Design review of a nanobody against GroES

The binder covered a patch of the bacterial co-chaperonin GroES formed by several strands, neighbouring loops and the start of the chain. It was a nanobody (VHH) of 124 residues. All structures and binding effects described here were computed, and none was measured.

Target sequence: MTIRPLDNMVLVRVMSPSDRTSSGILIPETVKESPKEGLVIAIGDSTEIKVKVGDQVIFAKDMGFEINYEGNSYLILPNKAILAVIE

Starting nanobody: QVQLQESGGGLVQAGESLRLSCAASGGTSSIELMGWFRQAPGKEREFVASIDVSSGLTYAMDFVKGRFTISRDNSKNTLYLQMNSLKPEDTAVYYCAAFAFGSRGRRGQVYIYWGQGTQVTVSS

A model of the two together, with the target as the first chain:
Amino acid sequence: MTIRPLDNMVLVRVMSPSDRTSSGILIPETVKESPKEGLVIAIGDSTEIKVKVGDQVIFAKDMGFEINYEGNSYLILPNKAILAVIE
Amino acid sequence: QVQLQESGGGLVQAGESLRLSCAASGGTSSIELMGWFRQAPGKEREFVASIDVSSGLTYAMDFVKGRFTISRDNSKNTLYLQMNSLKPEDTAVYYCAAFAFGSRGRRGQVYIYWGQGTQVTVSS
Repeated sequence: MTIRPLDNMVLVRVMSPSDRTSSGILIPETVKESPKEGLVIAIGDSTEIKVKVGDQVIFAKDMGFEINYEGNSYLILPNKAILAVIE
Repeated sequence: QVQLQESGGGLVQAGESLRLSCAASGGTSSIELMGWFRQAPGKEREFVASIDVSSGLTYAMDFVKGRFTISRDNSKNTLYLQMNSLKPEDTAVYYCAAFAFGSRGRRGQVYIYWGQGTQVTVSS
């Protein structure tokens, strides 16, 4: 399957948070839901888009259309829903 | 360490086809996304196409839409780029890239591994 975002849309793979820290302690459910982080898989054609494929980003959780494919969760987001790039 | 080796570049005439290969070795289980980038003389490196390693979902930039197809052979850990209907503006060094999460998984830093590149030259 191929997805090509249109215009100012960005395709992000939602990062499933690890259920454990490096010490093996389980992360509480409220922490797992607070940060929305993802990997940019594809970008549309608009010059307004400032992120690149491969960027790890923080995004607004309510502004996307969810797609589930082959066990992964993806979101199609408008560029304005991307709040930060994690460096 | 992930290591990437490209092959398949060369000199071709406009309208012809080439298939690039990228063999991945080392810690390949940490790779989440693979892709092709290209860099023409005097220009910045630009994204061409990607494949999500876990799902097989693919994406290609609009400027190559319908001409280039990315694929991966999981059994050989080899990424391919089939390039059809080549144009002189496709002339560039083509780089394979792998995007991997560090030891902290998806909450860790994304690392980018690059191959050495393979030259593609398309004559008019």

Numbering runs sequentially along each chain, without an antibody scheme. In the starting model, the binder's CDR2 lay against the target's first few residues and its Tyr69 and Tyr74. CDR1 and CDR2 both reached the target's Arg13, while CDR3 extended to its Met15, Gly54 and Gln56. Each step made one edit to the reference, meaning the best design so far, which was initially the starting nanobody.

The first step put glutamine in place of Leu33 in CDR1, and the target was predicted to find this a looser partner. The leucine had packed against the target's Leu39, and a polar amide was probably a poor match for that hydrophobic neighbour. The variant could not be placed with confidence, and the edit was dropped.

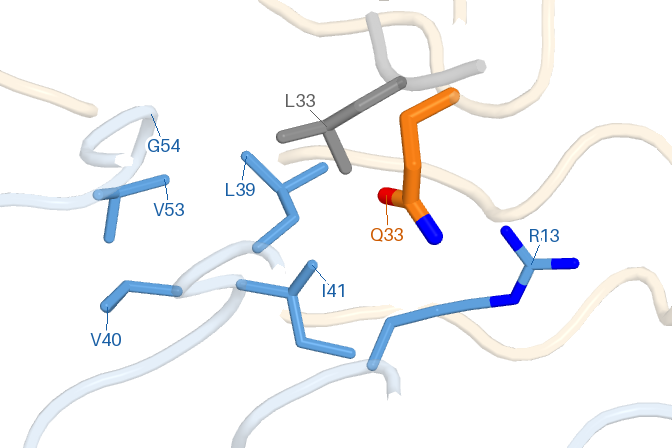
Glutamine (orange) in place of the binder's Leu33 (gray), with target residues including Leu39, Ile41 and Val53 in blue. Only one of the repeated predictions is pictured each time, with dashes for its possible hydrogen bonds; the text goes by what most predictions agree on, which may be fewer bonds.

Following proline in place of Ser55 in CDR2, the modelled complex was less stable. The serine had rested on the target's Tyr69 and Glu70 and formed a hydrogen bond with its Tyr74. Proline has no hydroxyl and restricts the backbone, either of which could have mattered. No reliable pose emerged, and serine stayed.

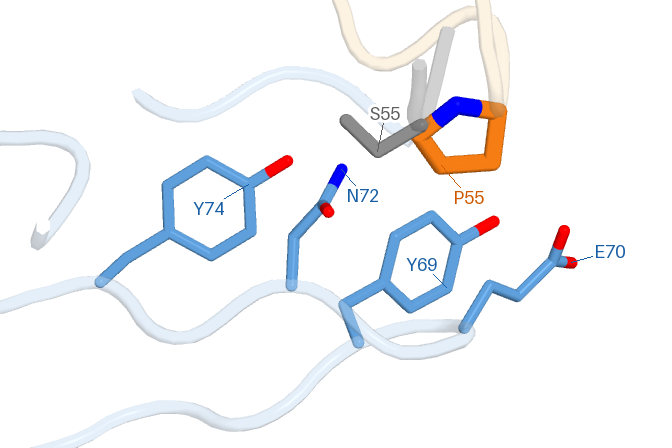
Proline in place of Ser55, with the target's Tyr69, Glu70 and Tyr74.

The variant with phenylalanine in place of Glu32 in CDR1 was expected to lose affinity. The glutamate had lain against the target's Arg13 and made a salt bridge with it. An aromatic ring can stack on arginine but cannot balance its charge, which may explain the loss. The binding arrangement became uncertain, and glutamate was kept.

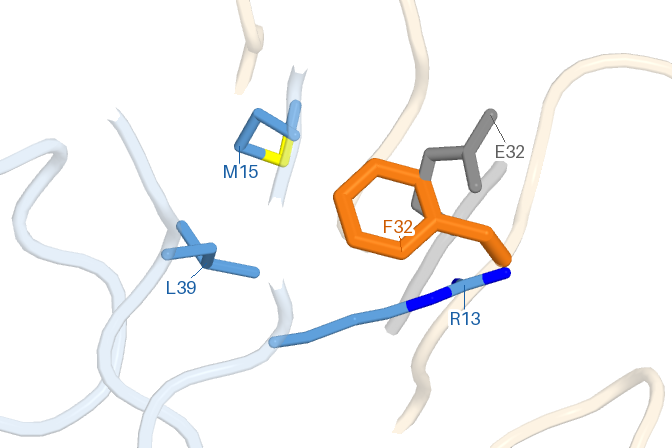
Phenylalanine in place of Glu32, with the target's Arg13, Met15 and Leu39.

With isoleucine in place of Val110 in CDR3, the binder was predicted to be a much tighter partner. Both side chains packed on the target's Gln56, but with isoleucine the binder's backbone also formed a hydrogen bond to it. The extra carbon may have seated the loop better. Elsewhere, the binder's Tyr59 gained packing on the target's Val53. The binder's Glu32 and Leu33 stopped packing on the target's Arg13 and Leu39, respectively, and its Ser50 lost a hydrogen bond to the backbone of the target's Ile41. This variant became the reference.

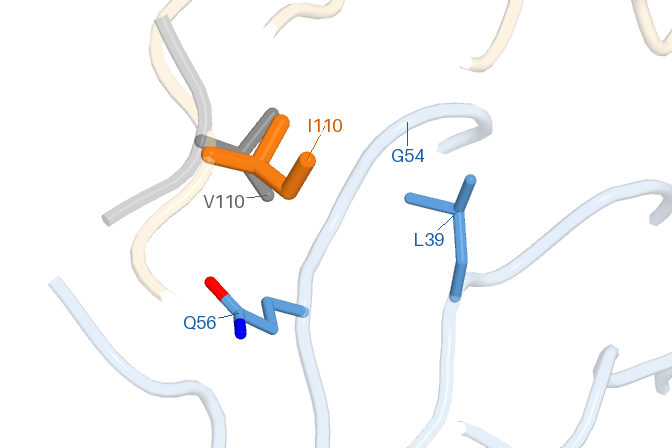
Isoleucine in place of Val110, with the target's Leu39, Gly54 and Gln56.

After valine was put in place of Asp52 in CDR2, the computed complex was far less stable. The aspartate had packed on the target's Arg13, formed a salt bridge with it and made a hydrogen bond to the target's Tyr74. A hydrocarbon side chain could supply neither polar interaction. No trustworthy pose was found, and the edit was discarded.

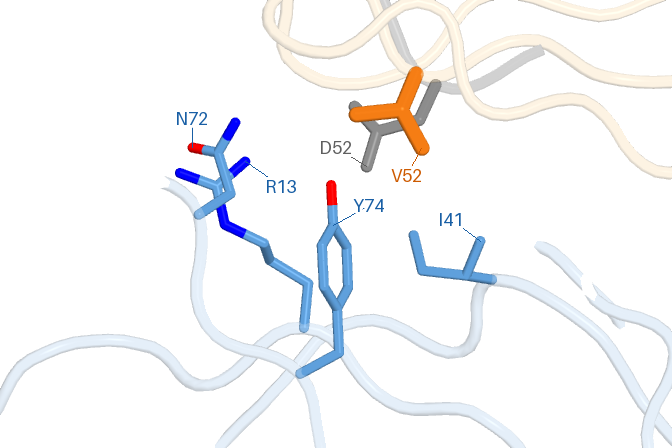
Valine in place of Asp52, with the target's Arg13, Ile41 and Tyr74.

Asparagine in place of Ser55 cost a great deal of predicted affinity and was set aside. Asparagine can form hydrogen bonds, yet the variant had no dependable pose. Together with the proline result, this suggested that the space beside the target's Tyr69, Glu70 and Tyr74 suited a small hydroxyl, and that polarity alone was not enough.

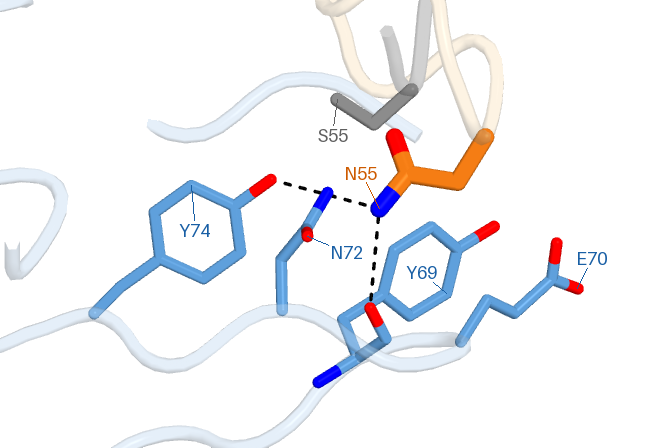
Asparagine in place of Ser55, with the target's Tyr69, Glu70, Asn72 and Tyr74.

Given tyrosine in place of Phe101 in CDR3, the binder was modelled as an essentially unchanged partner. Either ring packed on the target's Met15, and the added hydroxyl made no new contact. The ring seemed to be the useful part, and the reference retained phenylalanine.

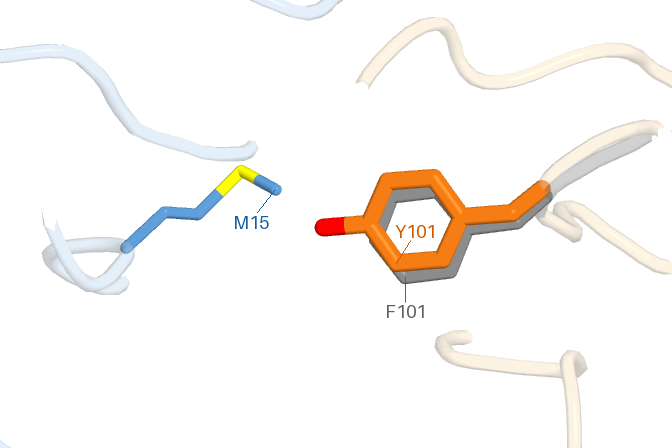
Tyrosine in place of Phe101, with the target's Met15.

Following tyrosine in place of Leu57 in CDR2, the predicted complex was much less stable. The leucine had sat among the target's Met1, Ile3, Tyr69 and Tyr74. Tyrosine gave up the target's Met1 and Tyr74, reached its Thr2, Leu11 and Ile41, and formed a hydrogen bond to the backbone of its Ile3. However, the binder's adjacent Thr58 lost its backbone hydrogen bonds with the target's Met1 and Ile3. The larger ring apparently gained its contacts at the expense of that pairing, and it was not adopted.

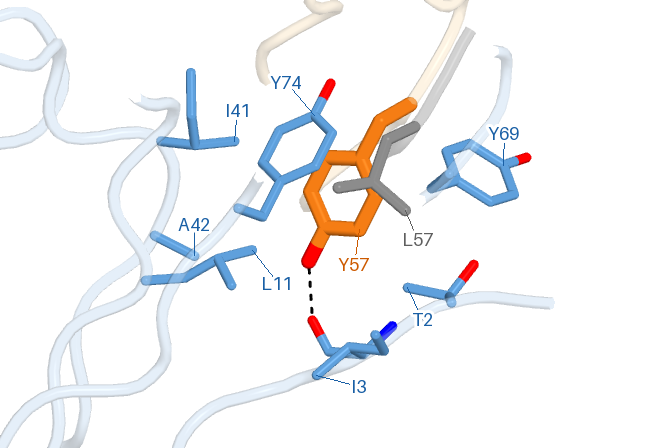
Tyrosine in place of Leu57, with the target's Thr2, Ile3, Leu11, Ile41 and Tyr69.

The variant carrying arginine in place of Ile110 was computed to lose affinity. Arginine made a salt bridge with the target's Asp55 and a hydrogen bond to the backbone of its Gly54, but abandoned both the packing and the backbone bond at its Gln56. The binder's Glu32 regained packing on the target's Arg13, and its Phe101 picked up the target's Leu39 and Gln56. These gains seemed not to repay the lost fit, so isoleucine remained.

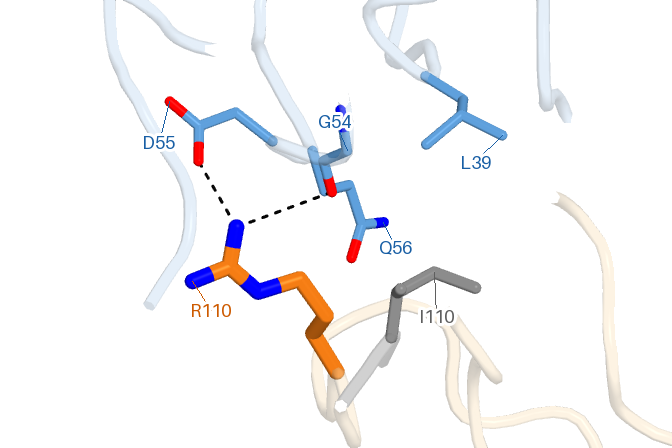
Arginine in place of Ile110, with the target's Gly54, Asp55 and Gln56.

Leucine in place of Phe99 in CDR3 gave the target what was expected to be a looser partner. Leucine still packed on the target's Gly54, and the binder's Leu33 returned to the target's Leu39, but the binder's Ile110 lost its backbone hydrogen bond to the target's Gln56. Glycine leaves room for a flat ring to lie close, and that ring may have helped position the rest of CDR3. Phenylalanine was kept.

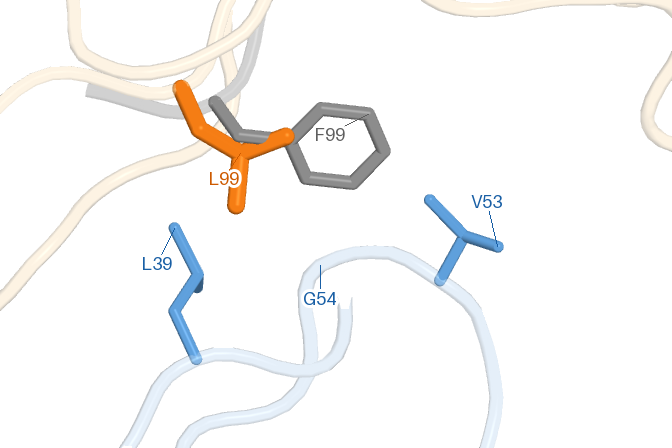
Leucine in place of Phe99, with the target's Leu39, Val53 and Gly54.

With phenylalanine in place of Ile110, the modelled complex was far less stable. The isoleucine's packing and backbone bond at the target's Gln56 gave way to an unresolved pose, and the edit was rejected. Since valine, arginine and phenylalanine all fared worse than isoleucine, the site appeared to favor a branched aliphatic side chain of intermediate size.

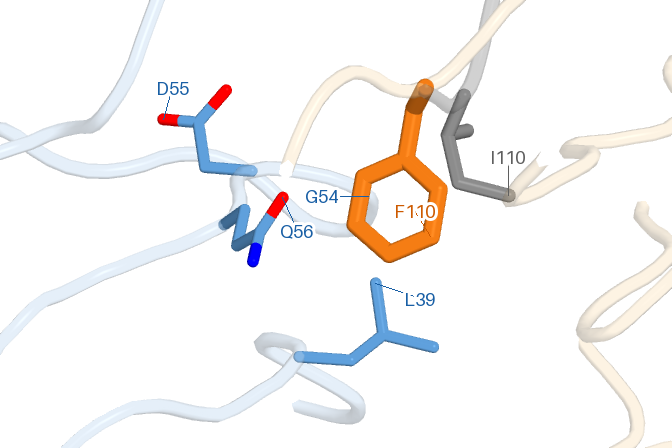
Phenylalanine in place of Ile110, with the target's Leu39, Asp55 and Gln56.

The variant with histidine in place of Leu33 was predicted to lose much of its affinity. In this reference the leucine only grazed the target's Leu39, Val40, Ile41, Val53 and Gly54, so lost packing hardly explained the result, and the variant offered no reliable pose to inspect. Like glutamine, histidine may have been too polar for these largely hydrophobic surroundings. Leucine stayed.

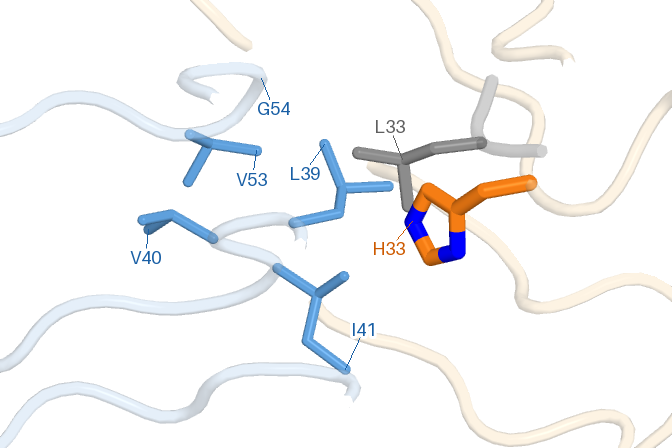
Histidine in place of Leu33, with the target's Leu39, Val40, Ile41, Val53 and Gly54.

When asparagine was engineered in place of Asp52, the target was predicted to find the binder a far looser partner. Asparagine is nearly the same shape and can still form hydrogen bonds, but it cannot make a salt bridge with the target's Arg13. As with valine, no credible pose emerged, which pointed to the negative charge as the essential feature. Aspartate was retained.

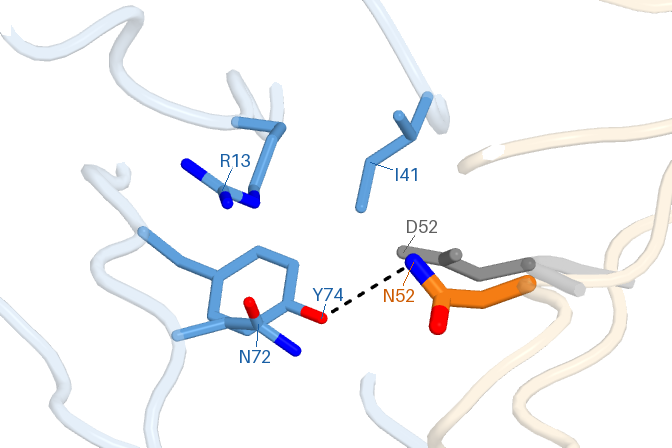
Asparagine in place of Asp52, with the target's Arg13, Asn72 and Tyr74.

Following phenylalanine in place of Leu57, the computed complex was less stable. The ring kept the leucine's partners and added the target's Leu11, while the binder's Asp52 gained packing on the target's Ile41. However, the binder's Thr58 lost its backbone bond with the target's Ile3, and its Tyr59 came off the target's Arg4. Both aromatic edits here had thus disturbed the backbone pairing, probably through bulk. This one was also dropped.

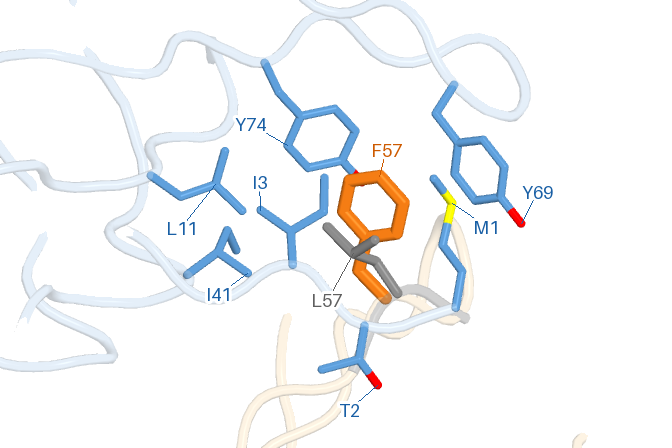
Phenylalanine in place of Leu57, with the target's Met1, Ile3, Leu11, Tyr69 and Tyr74.

Arginine in place of Ser50 in CDR2 brought a large loss of expected affinity. The serine had made only glancing contact with the target's Ile41 and Val53. A long, charged side chain probably had neither room nor a suitable partner there, although no pose was firm enough to confirm this. The reference was unchanged.

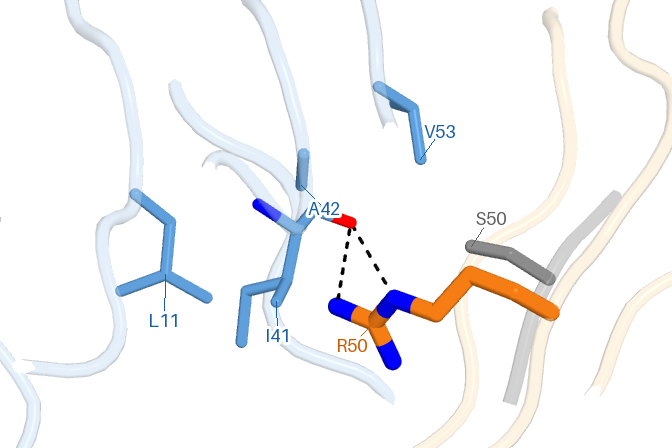
Arginine in place of Ser50, with the target's Leu11, Ile41, Ala42 and Val53.

With isoleucine in place of Leu57, the binder was modelled as a tighter partner. Isoleucine touched the same target residues, Met1, Ile3, Tyr69 and Tyr74, and left the backbone pairing intact. The binder's Leu33, Asp52 and Ser55 gained packing on the target's Val53, Ile41 and Tyr74, respectively, and its Lys65 moved away from the like charge of the target's Arg4. Isoleucine branches nearer the backbone and suits extended conformations, which may have settled the loop without adding bulk. This became the reference.

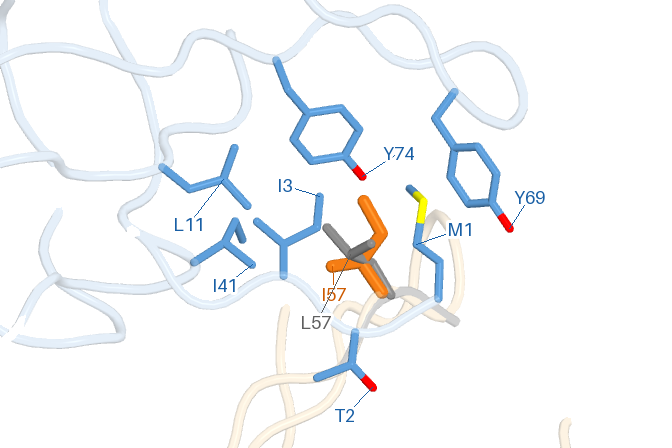
Isoleucine in place of Leu57, with the target's Met1, Ile3, Tyr69 and Tyr74.

Following isoleucine in place of Gly56 in CDR2, the predicted complex was far less stable. Both residues merely brushed the target's Met1. The binder's Leu33 lost its packing on the target's Val53, and its Lys65 again approached the target's Arg4, but these shifts hardly explained so large an effect. The loop may have needed a backbone conformation that glycine adopts easily. Glycine was kept.

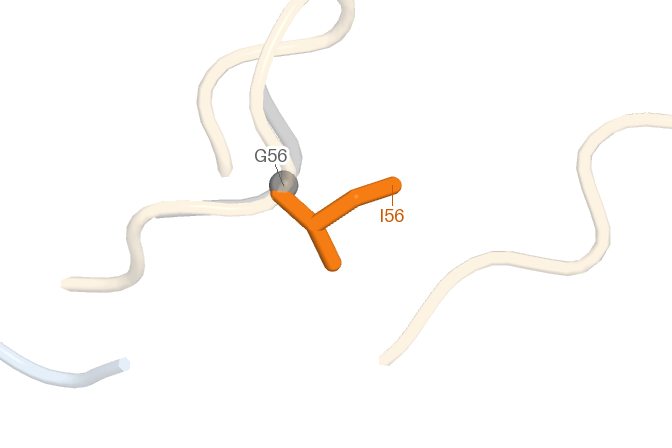
Isoleucine in place of Gly56, with no target residue near enough to be drawn.

The variant with arginine in place of Ser54 in CDR2 was predicted to gain affinity. The serine's starting hydrogen bonds to the target's Arg13 and Asn72 had by now faded to slight contact, whereas arginine packed on both. This put positive charges close together, but arginines can stack, and the binder's Glu32 and Asp52 may have offset the repulsion. The contact lost by Leu33 and the approach of Lys65 seen in the preceding step recurred here, so those binder shifts were probably not decisive. This variant became the reference.

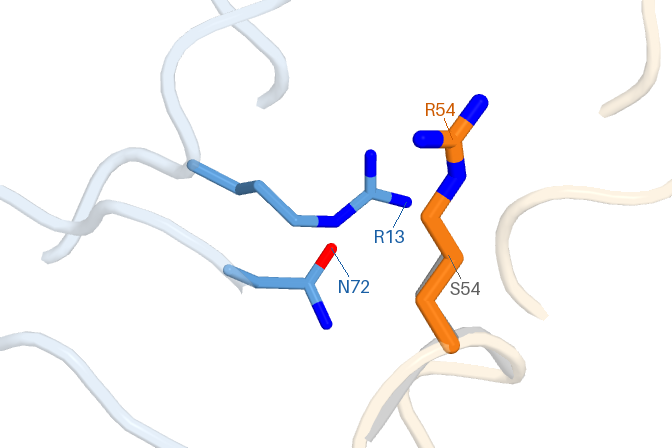
Arginine in place of Ser54, with the target's Arg13 and Asn72.

The best design therefore carried isoleucine in place of Val110, isoleucine in place of Leu57 and arginine in place of Ser54. It was predicted to bind far better than the starting nanobody, with a confidently modelled interface.

Final nanobody: QVQLQESGGGLVQAGESLRLSCAASGGTSSIELMGWFRQAPGKEREFVASIDVRSGITYAMDFVKGRFTISRDNSKNTLYLQMNSLKPEDTAVYYCAAFAFGSRGRRGQIYIYWGQGTQVTVSS

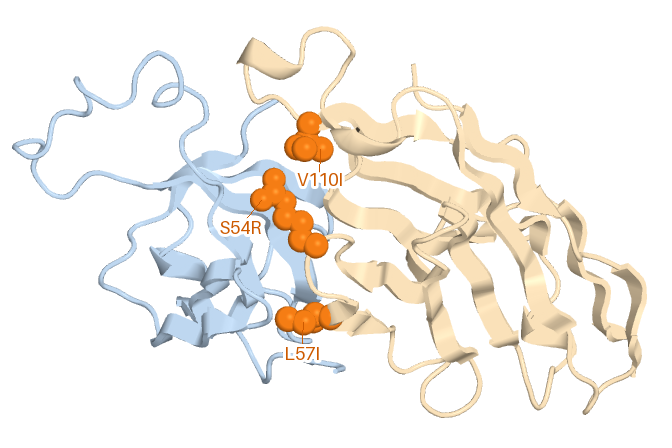
The whole final complex, with the target in pale blue, the binder in pale orange and the side chains that differ from the start as orange spheres.

For this target, the predictions favored acidic side chains at binder positions 32 and 52 facing the target's Arg13, with arginine at binder position 54 packed alongside. They favored a small hydroxyl at binder position 55 against the target's Tyr74, glycine at 56, and isoleucine at 57, where it allowed the binder's Thr58 to pair with the backbone of the target's Met1 and Ile3. The binder's Tyr59 packed broadly and its Asp62 formed a salt bridge with the target's Arg4, though neither was varied. In CDR3, the preferred arrangement had phenylalanine at 99 over the target's Gly54, an aromatic ring at 101 on its Met15, and isoleucine at 110 against its Gln56.

The predictions argued against removing either acid beside the target's Arg13, placing aromatic rings at binder positions 57 or 110, making position 33 polar, or crowding positions 50, 55 and 56. A light contact did not mean that a position was free to change, and new contacts did not pay when they came at the cost of backbone hydrogen bonds at the target's Ile3 or Gln56.